Antibody Fv variants against an HNH nuclease domain-containing protein

The starting design was an antibody Fv modelled against an HNH nuclease domain-containing protein, possibly a single domain of it.

Target sequence: MPKTEEWLDCGPEFPGHQASSLGRIKNPKGKILTPRPHNGALRVDIGKRAVMVHDVILKTFSGNPPNLNYRVKHLNEDRTDNREENLMWAQRKASK

Starting design: VH: EVQLVQSGAEVKKPGESLKISCKGSGYTSTDYFIAWVRQMPGKGLEWMGMIHLKYGATRYSPSFQGQVTISADKSITTAYLQWSSLKASDTAMYYCARFTLDVSDYEVYWGQGTLVTVSS VL: DIVMTQTPLSSPVTLGQPASISCRSSQSINSRRARYRFSWLQQRPGQPPRLLIYKASNRDSGVPDRFSGSGAGTDFTLKISRVEAEDVGVYYCMQLLSGLFTFGGGTKVEIK

Structure prediction before any mutation:
């Protein structure tokens, strides 16, 4: 089957917004937000908040991180590639 | 047809090293994860960790961090699970499983299992 | 970490009667997210696990329609409407979140 873009409600942190499995964000009016570069990654404005696209996508598809020691990891190390399949919560590696 | 074929059963002594394998066939992409799952005799399934075959990214369950090494050779579509020093408590069936993070790709394919017996 | 709790641990069933297996996730995850990644596995005696239900309610190819999955939020259920001898085995719930496998403890279905 070819890949199908899946859309999920972002929940109460981002009211009325939807996130796609391909890394797009749609506002309550159905407009797809245009992300902008920030420190090698992508950001959008939701209301008056500037948020990282990868945070919105991963929280939507995988829930909040398990605890404060987890951060978003881009599997292919391209921090602009925010497809859900390219993102995971990864614990900071401890020194041995 | 997608298949995962694991290396054969092993009988080892405590302190010995071991590397078991999981070779995939029937697909052309390496854009997937291989997970390793332990099943102790009579017990349930325990996730040990995983590796992305294409990118080499690994993640270990906290219970197995530092206890095993997961690696891959994407040129032969093979993942490995490795111990530097086996313990009797490592006696178990070990499965590999293939999956992706793509929400539209729901399949999880399982290997046949590799029985590892560690006894003095 | 996420803990998946299955009940019952053992489900002895008369042939042809229904069975019901529950799984509860320890984390309050948006039900849509959990549904997207929630699966049921069947492990027949002496065999590796196999995917039975994906996305909480969809049967994998070749799975008989007597198996059905449901659930939302933290609570999920697998039902077998009429248990057959071939359904003997252990059933696991599984959650797959960004590469994190989490398994329930298993439920043994057996014929009494």
């Amino acid at each position: 089957m070819p890949k199908t873009e899946e859309w999920l409600d972002c929940g109460p942190e981002f009211p009325g917004h939807q996130a796609s499995s391909l890394g797009r964000i749609k506002n309550p009016k159905g407009k797809i937000l245009t992300p902008r570069p920030h420190n090698g990654a992508l950001r959008v404005d939701i209301g008056k908040r500037a948020v990282m696209v990868h945070d919105v996508i991963l929280k939507t598809f995988s829930g909040n991180p398990p605890n404060l020691n987890y951060r978003v990891k881009h599997l292919n190390e391209d921090r602009t590639d925010n497809r859900e399949e390219n993102l995971m919560w990864a614990q900071r590696k401890a020194s041995k | 047809e997608v298949q995962l074929v694991q290396s054969g059963a092993e009988v080892k002594k405590p302190g010995e090293s071991l590397k078991i394998s999981c070779k995939g066939s029937g697909y052309t992409s390496t854009d997937y994860f291989i997970a390793w799952v332990r099943q102790m005799p009579g017990k349930g399934l325990e996730w040990m960790g995983m590796i992305h075959l294409k990118y080499g990214a690994t993640r270990y369950s906290p219970s197995f961090q530092g206890q095993v090494t997961i690696s891959a050779d994407k040129s032969i579509t093979t993942a490995y699970l490795q111990w530097s020093s086996l313990k009797a408590s490592d006696t178990a069936m070990y499965y590999c499983a293939r999956f992706t993070l793509d929400v539209s790709d729901y399949e999880v394919y399982w290997g046949q299992g590799t029985l590892v017996t560690v006894s003095s | 970490d996420i803990v998946m709790t299955q009940t019952p641990l053992s489900s002895p069933v008369t042939l042809g009667q229904p069975a019901s297996i529950s799984c509860r996730s320890s984390q309050s995850i948006n039900s849509r997210r959990a549904r997207y990644r929630f699966s049921w596995l069947q492990q027949r005696p002496g065999q590796p696990p196999r995917l039975l239900i994906y996305k909480a309610s969809n049967r994998d190819s070749g799975v008989p329609d007597r198996f059905s999955g449901s659930g939302a939020g933290t609570d999920f259920t697998l039902k077998i409407s009429r248990v057959e001898a071939e359904d003997v085995g252990v059933y696991y719930c599984m959650q797959l979140l960004s590469g994190l496998f989490t398994f329930g403890g298993g439920t043994k279905v057996e014929i009494k």

All structures and binding effects described here were computed rather than measured. Residues are numbered sequentially along each chain, not by an antibody scheme.

Heavy-chain F33, H52 and Y55 gathered around target loop residue L75, while heavy-chain R59 met target strand residues Y70, M88 and W89. Heavy-chain V103 lay against target E6, F61 and E84. Heavy-chain D102 formed a salt bridge with target K3 but, like heavy-chain D31, sat near the similarly charged target E85. Light-chain R32 and Y36 covered target L8, light-chain R33 rested on target F61, and light-chain R37 paired with target E84.

Step 1, heavy-chain L101→H, ranked level with the parent sequence, meaning the best design so far, and was not kept. This CDR-H3 leucine had only grazed target E84, E85 and L87, and histidine did little more, also brushing target M88.

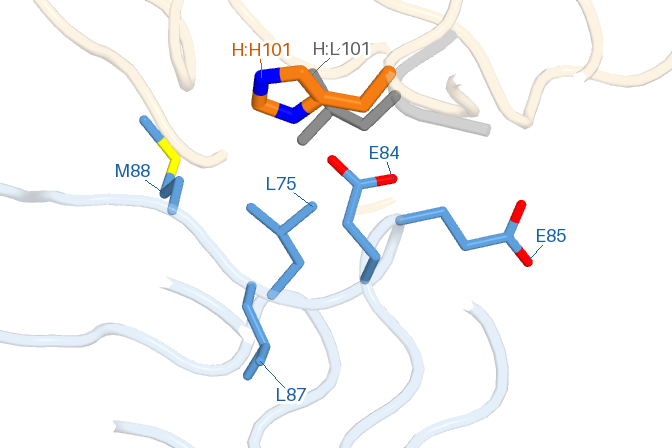
Heavy-chain L101→H near target E84, E85, L87 and M88, with the old side chain gray, the new one orange and target residues blue. Throughout, dashed lines are the polar contacts of just the one model drawn; the discussion ignores those that don't recur across predictions.

Step 2, heavy-chain L101→W, also made no appreciable difference and was dropped. Despite its size, tryptophan merely skimmed target S62 and E84, and heavy-chain V103 slipped off target F61.

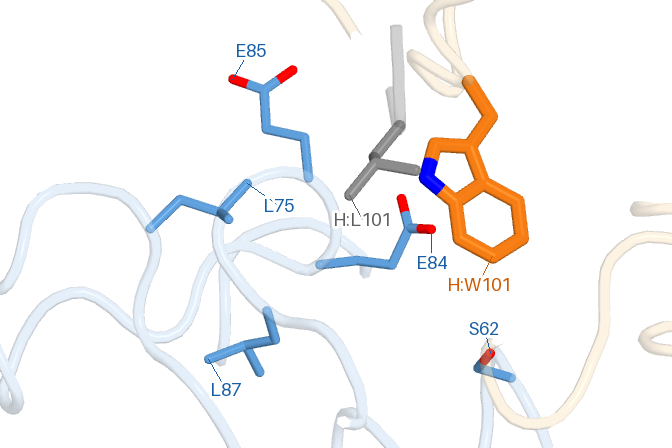
Heavy-chain L101→W near target S62, E84, E85 and L87.

In step 3, heavy-chain Y55→L + light-chain S98→R came out far behind in the prediction and was discarded. The tyrosine had lain against target L75 and N76, and the serine had lightly touched target S62 and W89. The variant could not be placed reliably, so either the lost ring or the added bulk and charge could have been responsible.

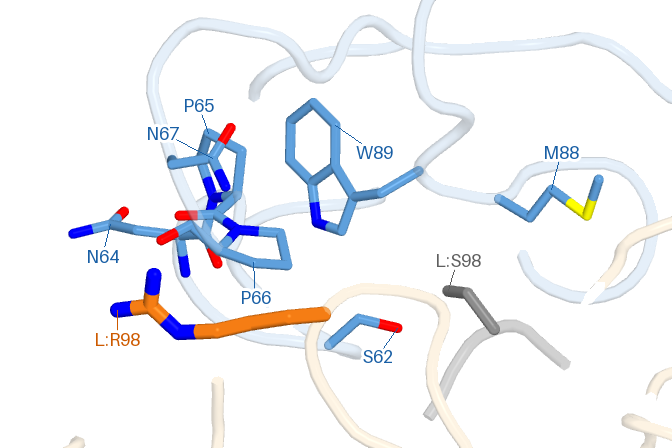
Light-chain S98→R, overlaid on the parent pose, near target S62, N64, P66 and W89.

Step 4, light-chain S98→N, tied with the parent sequence, which stayed in place. Asparagine, another modest polar residue, made the same glancing contacts with target S62 and W89.

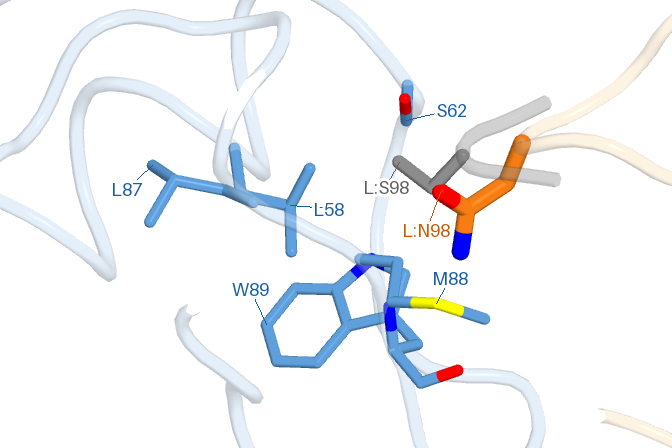
Light-chain S98→N beside target S62, M88 and W89.

Step 5, heavy-chain M50→R + light-chain R33→Y, ranked far lower and was rejected. The methionine had sat at the edge of target M88, and the original arginine on target F61. A new charge beside the nonpolar target M88 may have been costly, but no dependable binding mode emerged and neither mutation was tested alone.

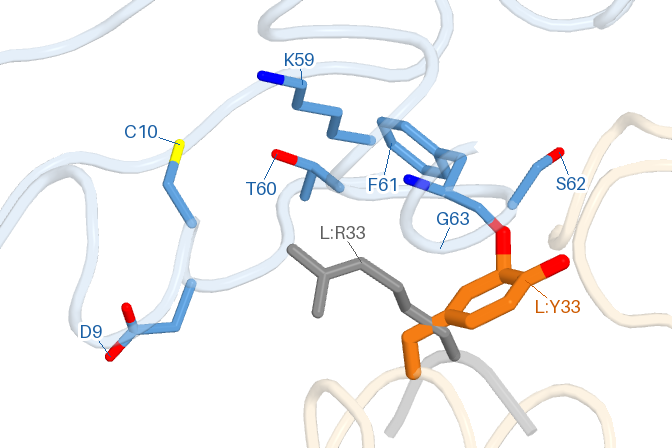
Light-chain R33→Y near target K59, T60, F61 and G63.

With heavy-chain H52→Y, step 6 fell far behind in the prediction and was set aside. Histidine had nestled against target L75. The larger ring may not have fitted among the neighbouring aromatics, although the modelled complex was too uncertain to show this.

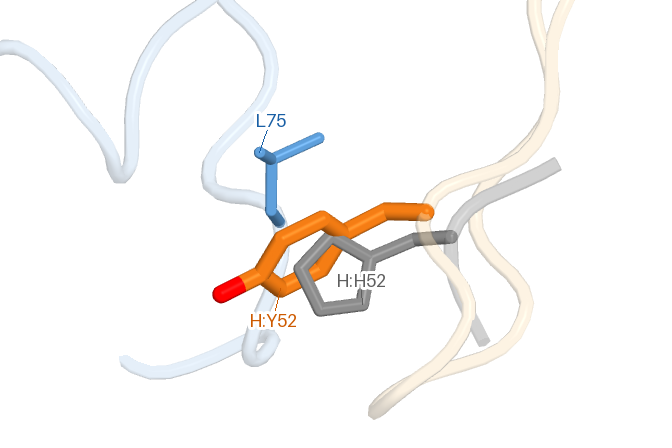
Heavy-chain H52→Y beside target L75.

Step 7, heavy-chain F33→H + L101→H, ranked about the same and was not retained. Heavy-chain H33 loosened the contact that phenylalanine had made with target L75, while heavy-chain H101 settled against target E85. Target F61 lost heavy-chain V103 but gained light-chain Y36 and R37, so the changes may have balanced out.

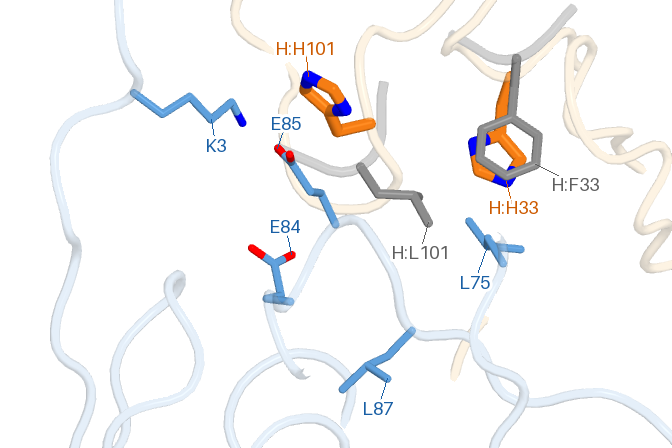
Heavy-chain F33→H + L101→H near target L75, E84 and E85.

In step 8, light-chain R32→E came out ahead in the prediction and became the parent sequence. Glutamate stayed against target L8 but lost the arginine's hydrogen bond to the target W7 backbone. These contacts did not explain the gain, though less positive charge in the arginine-rich CDR-L1 might have helped.

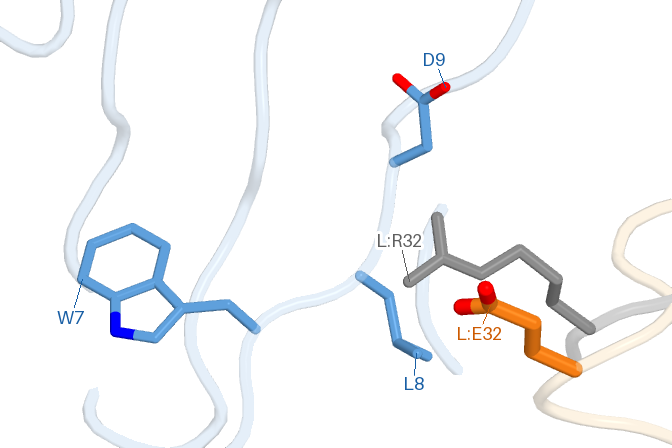
Light-chain R32→E beside target W7, L8 and D9.

Step 9, heavy-chain D102→S + light-chain G99→N, ranked higher, and both mutations were carried forward. Serine gave up the salt bridge to target K3, but removed a negative charge beside target E84 and E85 and hydrogen-bonded to the latter. In CDR-L3, where glycine had made no lasting contact, asparagine lay against target M88 and bonded to the target W89 backbone. Relief of repulsion and a new hold on the strand were both plausible causes, and the step did not separate them.

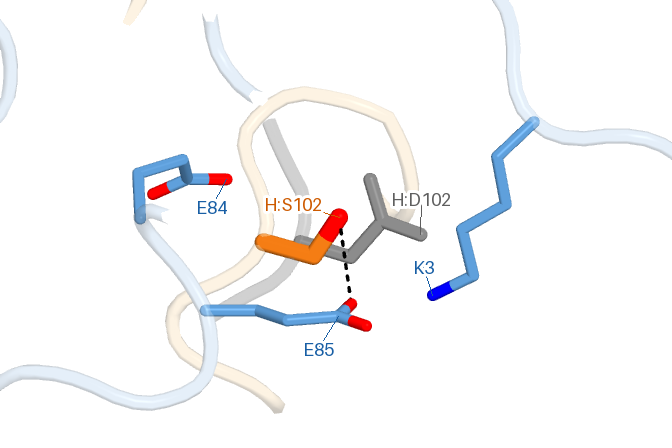
Heavy-chain D102→S near target K3, E84 and E85.

Light-chain R33→A put step 10 ahead in the prediction and joined the parent sequence. Alanine kept the contact with target F61 while giving up hydrogen bonds to the backbone of target K59 and T60. Light-chain N30 now touched target G63 and bonded to the backbone of target K59 and N64, suggesting that the shorter side chain let its neighbour reach the end of this helix.

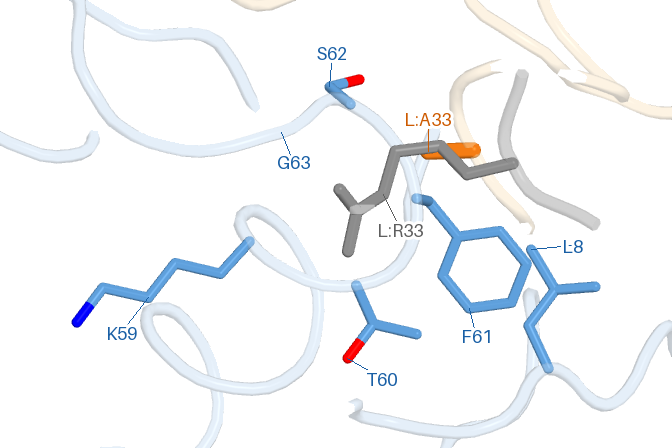
Light-chain R33→A near target K59, T60, F61 and G63.

Step 11, heavy-chain L101→Y + heavy-chain S104→L + light-chain N99→L, ranked far lower and was abandoned. Heavy-chain Y101 and L104, at previously marginal positions, reached target S62 and S21 respectively. Light-chain L99 lay against target Y70, M88 and W89, but its side chain could not form the hydrogen bond to the backbone. Heavy-chain F33, A57 and V103 also lost contact with target L75, K73 and E6 respectively. These losses may have outweighed the new packing, though no single mutation could be blamed.

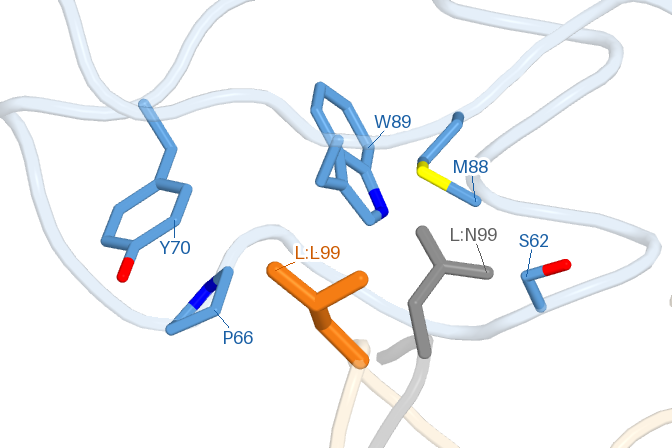
Light-chain N99→L near target Y70, M88 and W89.

Step 12, heavy-chain V103→I, came out even and was not adopted. Isoleucine reproduced valine's packing against target E6, F61 and E84 and its main-chain hydrogen bond to target E84, so the extra carbon seemed to add nothing.

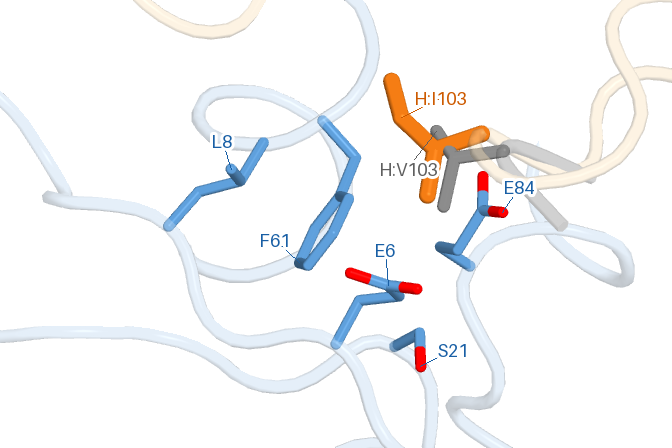
Heavy-chain V103→I among target E6, F61 and E84.

In step 13, heavy-chain S102→K + S104→A left the ranking much as it was, and the parent sequence stood. Lysine lay against target E85 as serine had, without forming a salt bridge. Alanine traded a faint contact with target T4 for equally faint ones with target E6 and E84.

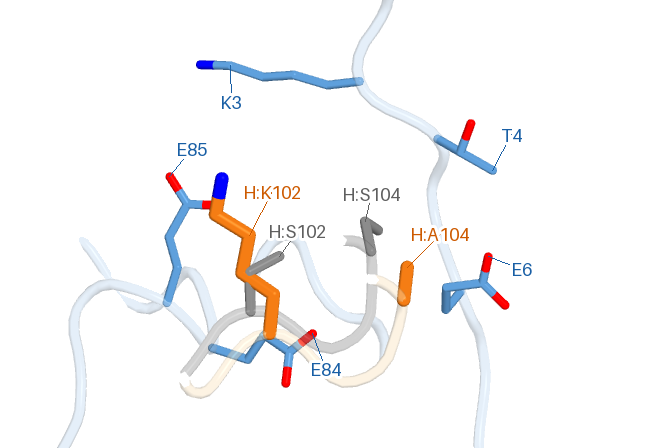
Heavy-chain S102→K + S104→A near target T4, E6, E84 and E85.

Step 14, heavy-chain Y55→W + light-chain Y36→I + light-chain L100→Q, ranked higher and became the parent sequence. Tryptophan kept an aromatic face, now a broader one, against target L75 and N76. Isoleucine still covered target L8 but lost the tyrosine's hydrogen bond to target E6. Glutamine pressed against target P66, which leucine had scarcely reached. Fuller packing on the target loops was a possible explanation, but each mutation's share was unknown.

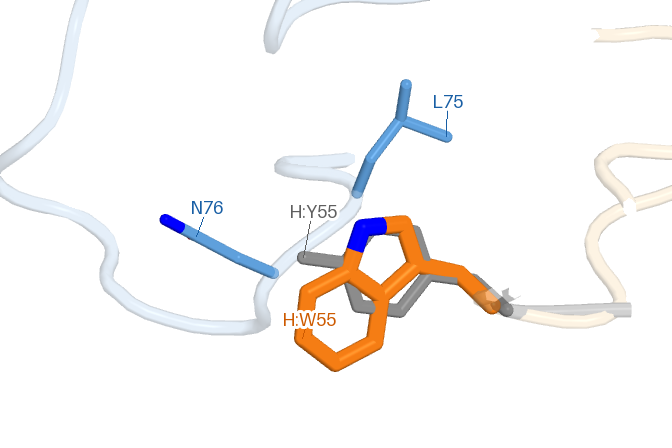
Heavy-chain Y55→W beside target L75 and N76.

Step 15, heavy-chain L101→F, ranked on a par with the parent sequence and was left out. Phenylalanine made firmer contact with target M88 than leucine had, with no evident benefit to predicted binding.

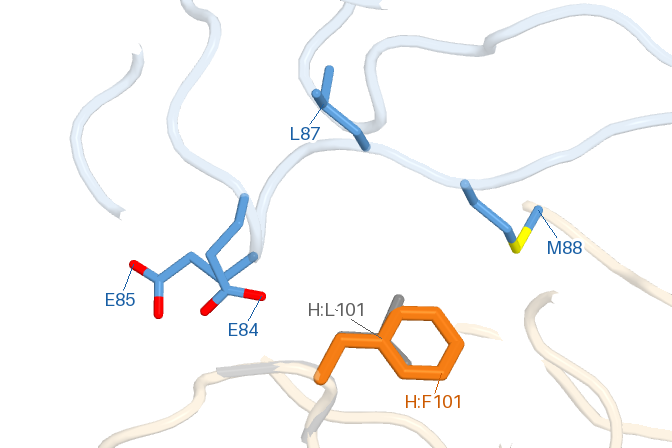
Heavy-chain L101→F near target E84, E85, L87 and M88.

Light-chain I29→L, in step 16, came out neither ahead nor behind and was not kept. Both isomers only brushed target N64, although light-chain N30 regained a bond to that residue's backbone that had been lost in step 14.

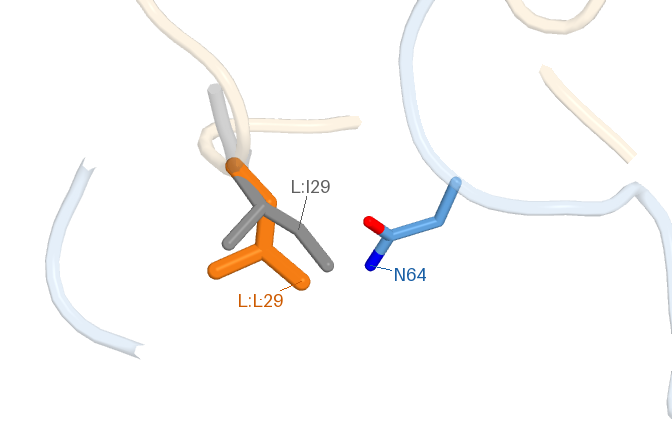
Light-chain I29→L beside target N64.

Step 17, heavy-chain S104→W, ranked about the same, leaving the parent sequence unchanged. Serine had hardly reached target K3 and E6, whereas tryptophan spread over target K3, T4 and S21 and bonded to the target T4 backbone. Why these additions brought no gain was unclear.

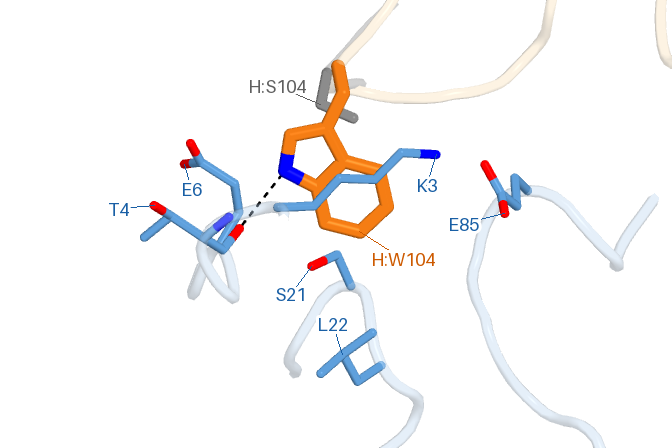
Heavy-chain S104→W near target K3, T4 and S21.

The best design overall was that of step 14, which ranked far higher than the start and had a confidently predicted interface. It carried heavy-chain Y55→W + D102→S and light-chain R32→E + R33→A + Y36→I + G99→N + L100→Q.

Final design: VH: EVQLVQSGAEVKKPGESLKISCKGSGYTSTDYFIAWVRQMPGKGLEWMGMIHLKWGATRYSPSFQGQVTISADKSITTAYLQWSSLKASDTAMYYCARFTLSVSDYEVYWGQGTLVTVSS VL: DIVMTQTPLSSPVTLGQPASISCRSSQSINSEAARIRFSWLQQRPGQPPRLLIYKASNRDSGVPDRFSGSGAGTDFTLKISRVEAEDVGVYYCMQLLSNQFTFGGGTKVEIK

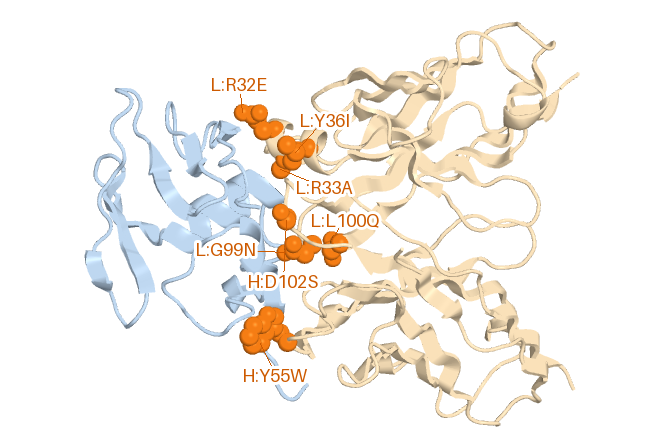
The whole final complex, with the target pale blue, the binder pale orange and side chains that differ from the start as orange spheres.

The predictions favored an aromatic cluster around target L75, with histidine at heavy-chain 52 and tryptophan at heavy-chain 55 in the best design. They favored valine or isoleucine at heavy-chain 103, against target E6, F61 and E84, and serine or lysine at heavy-chain 102, beside target E85. Heavy-chain R59 and light-chain N99 held the strand at target M88 and W89 with side chains able to both pack and hydrogen-bond, while light-chain S98 and Q100 covered target P66. The gains at heavy-chain 55 and 102 and light-chain 36, 99 and 100 were seen only in combinations.

In CDR-L1, the predictions preferred glutamate at light-chain 32, even near target D9, and a small residue at light-chain 33, against target F61. Positive charge found partners where light-chain R37 and K55 formed salt bridges with target E84 and E6. Extra bulk at heavy-chain 101 or 104 earned nothing. The predictions argued against arginine at light-chain 32 and 33, tyrosine at heavy-chain 52 and possibly an acid at heavy-chain 102. They also strongly disfavored the combinations containing heavy-chain L55, heavy-chain R50 or light-chain L99, without isolating any of those residues as the cause.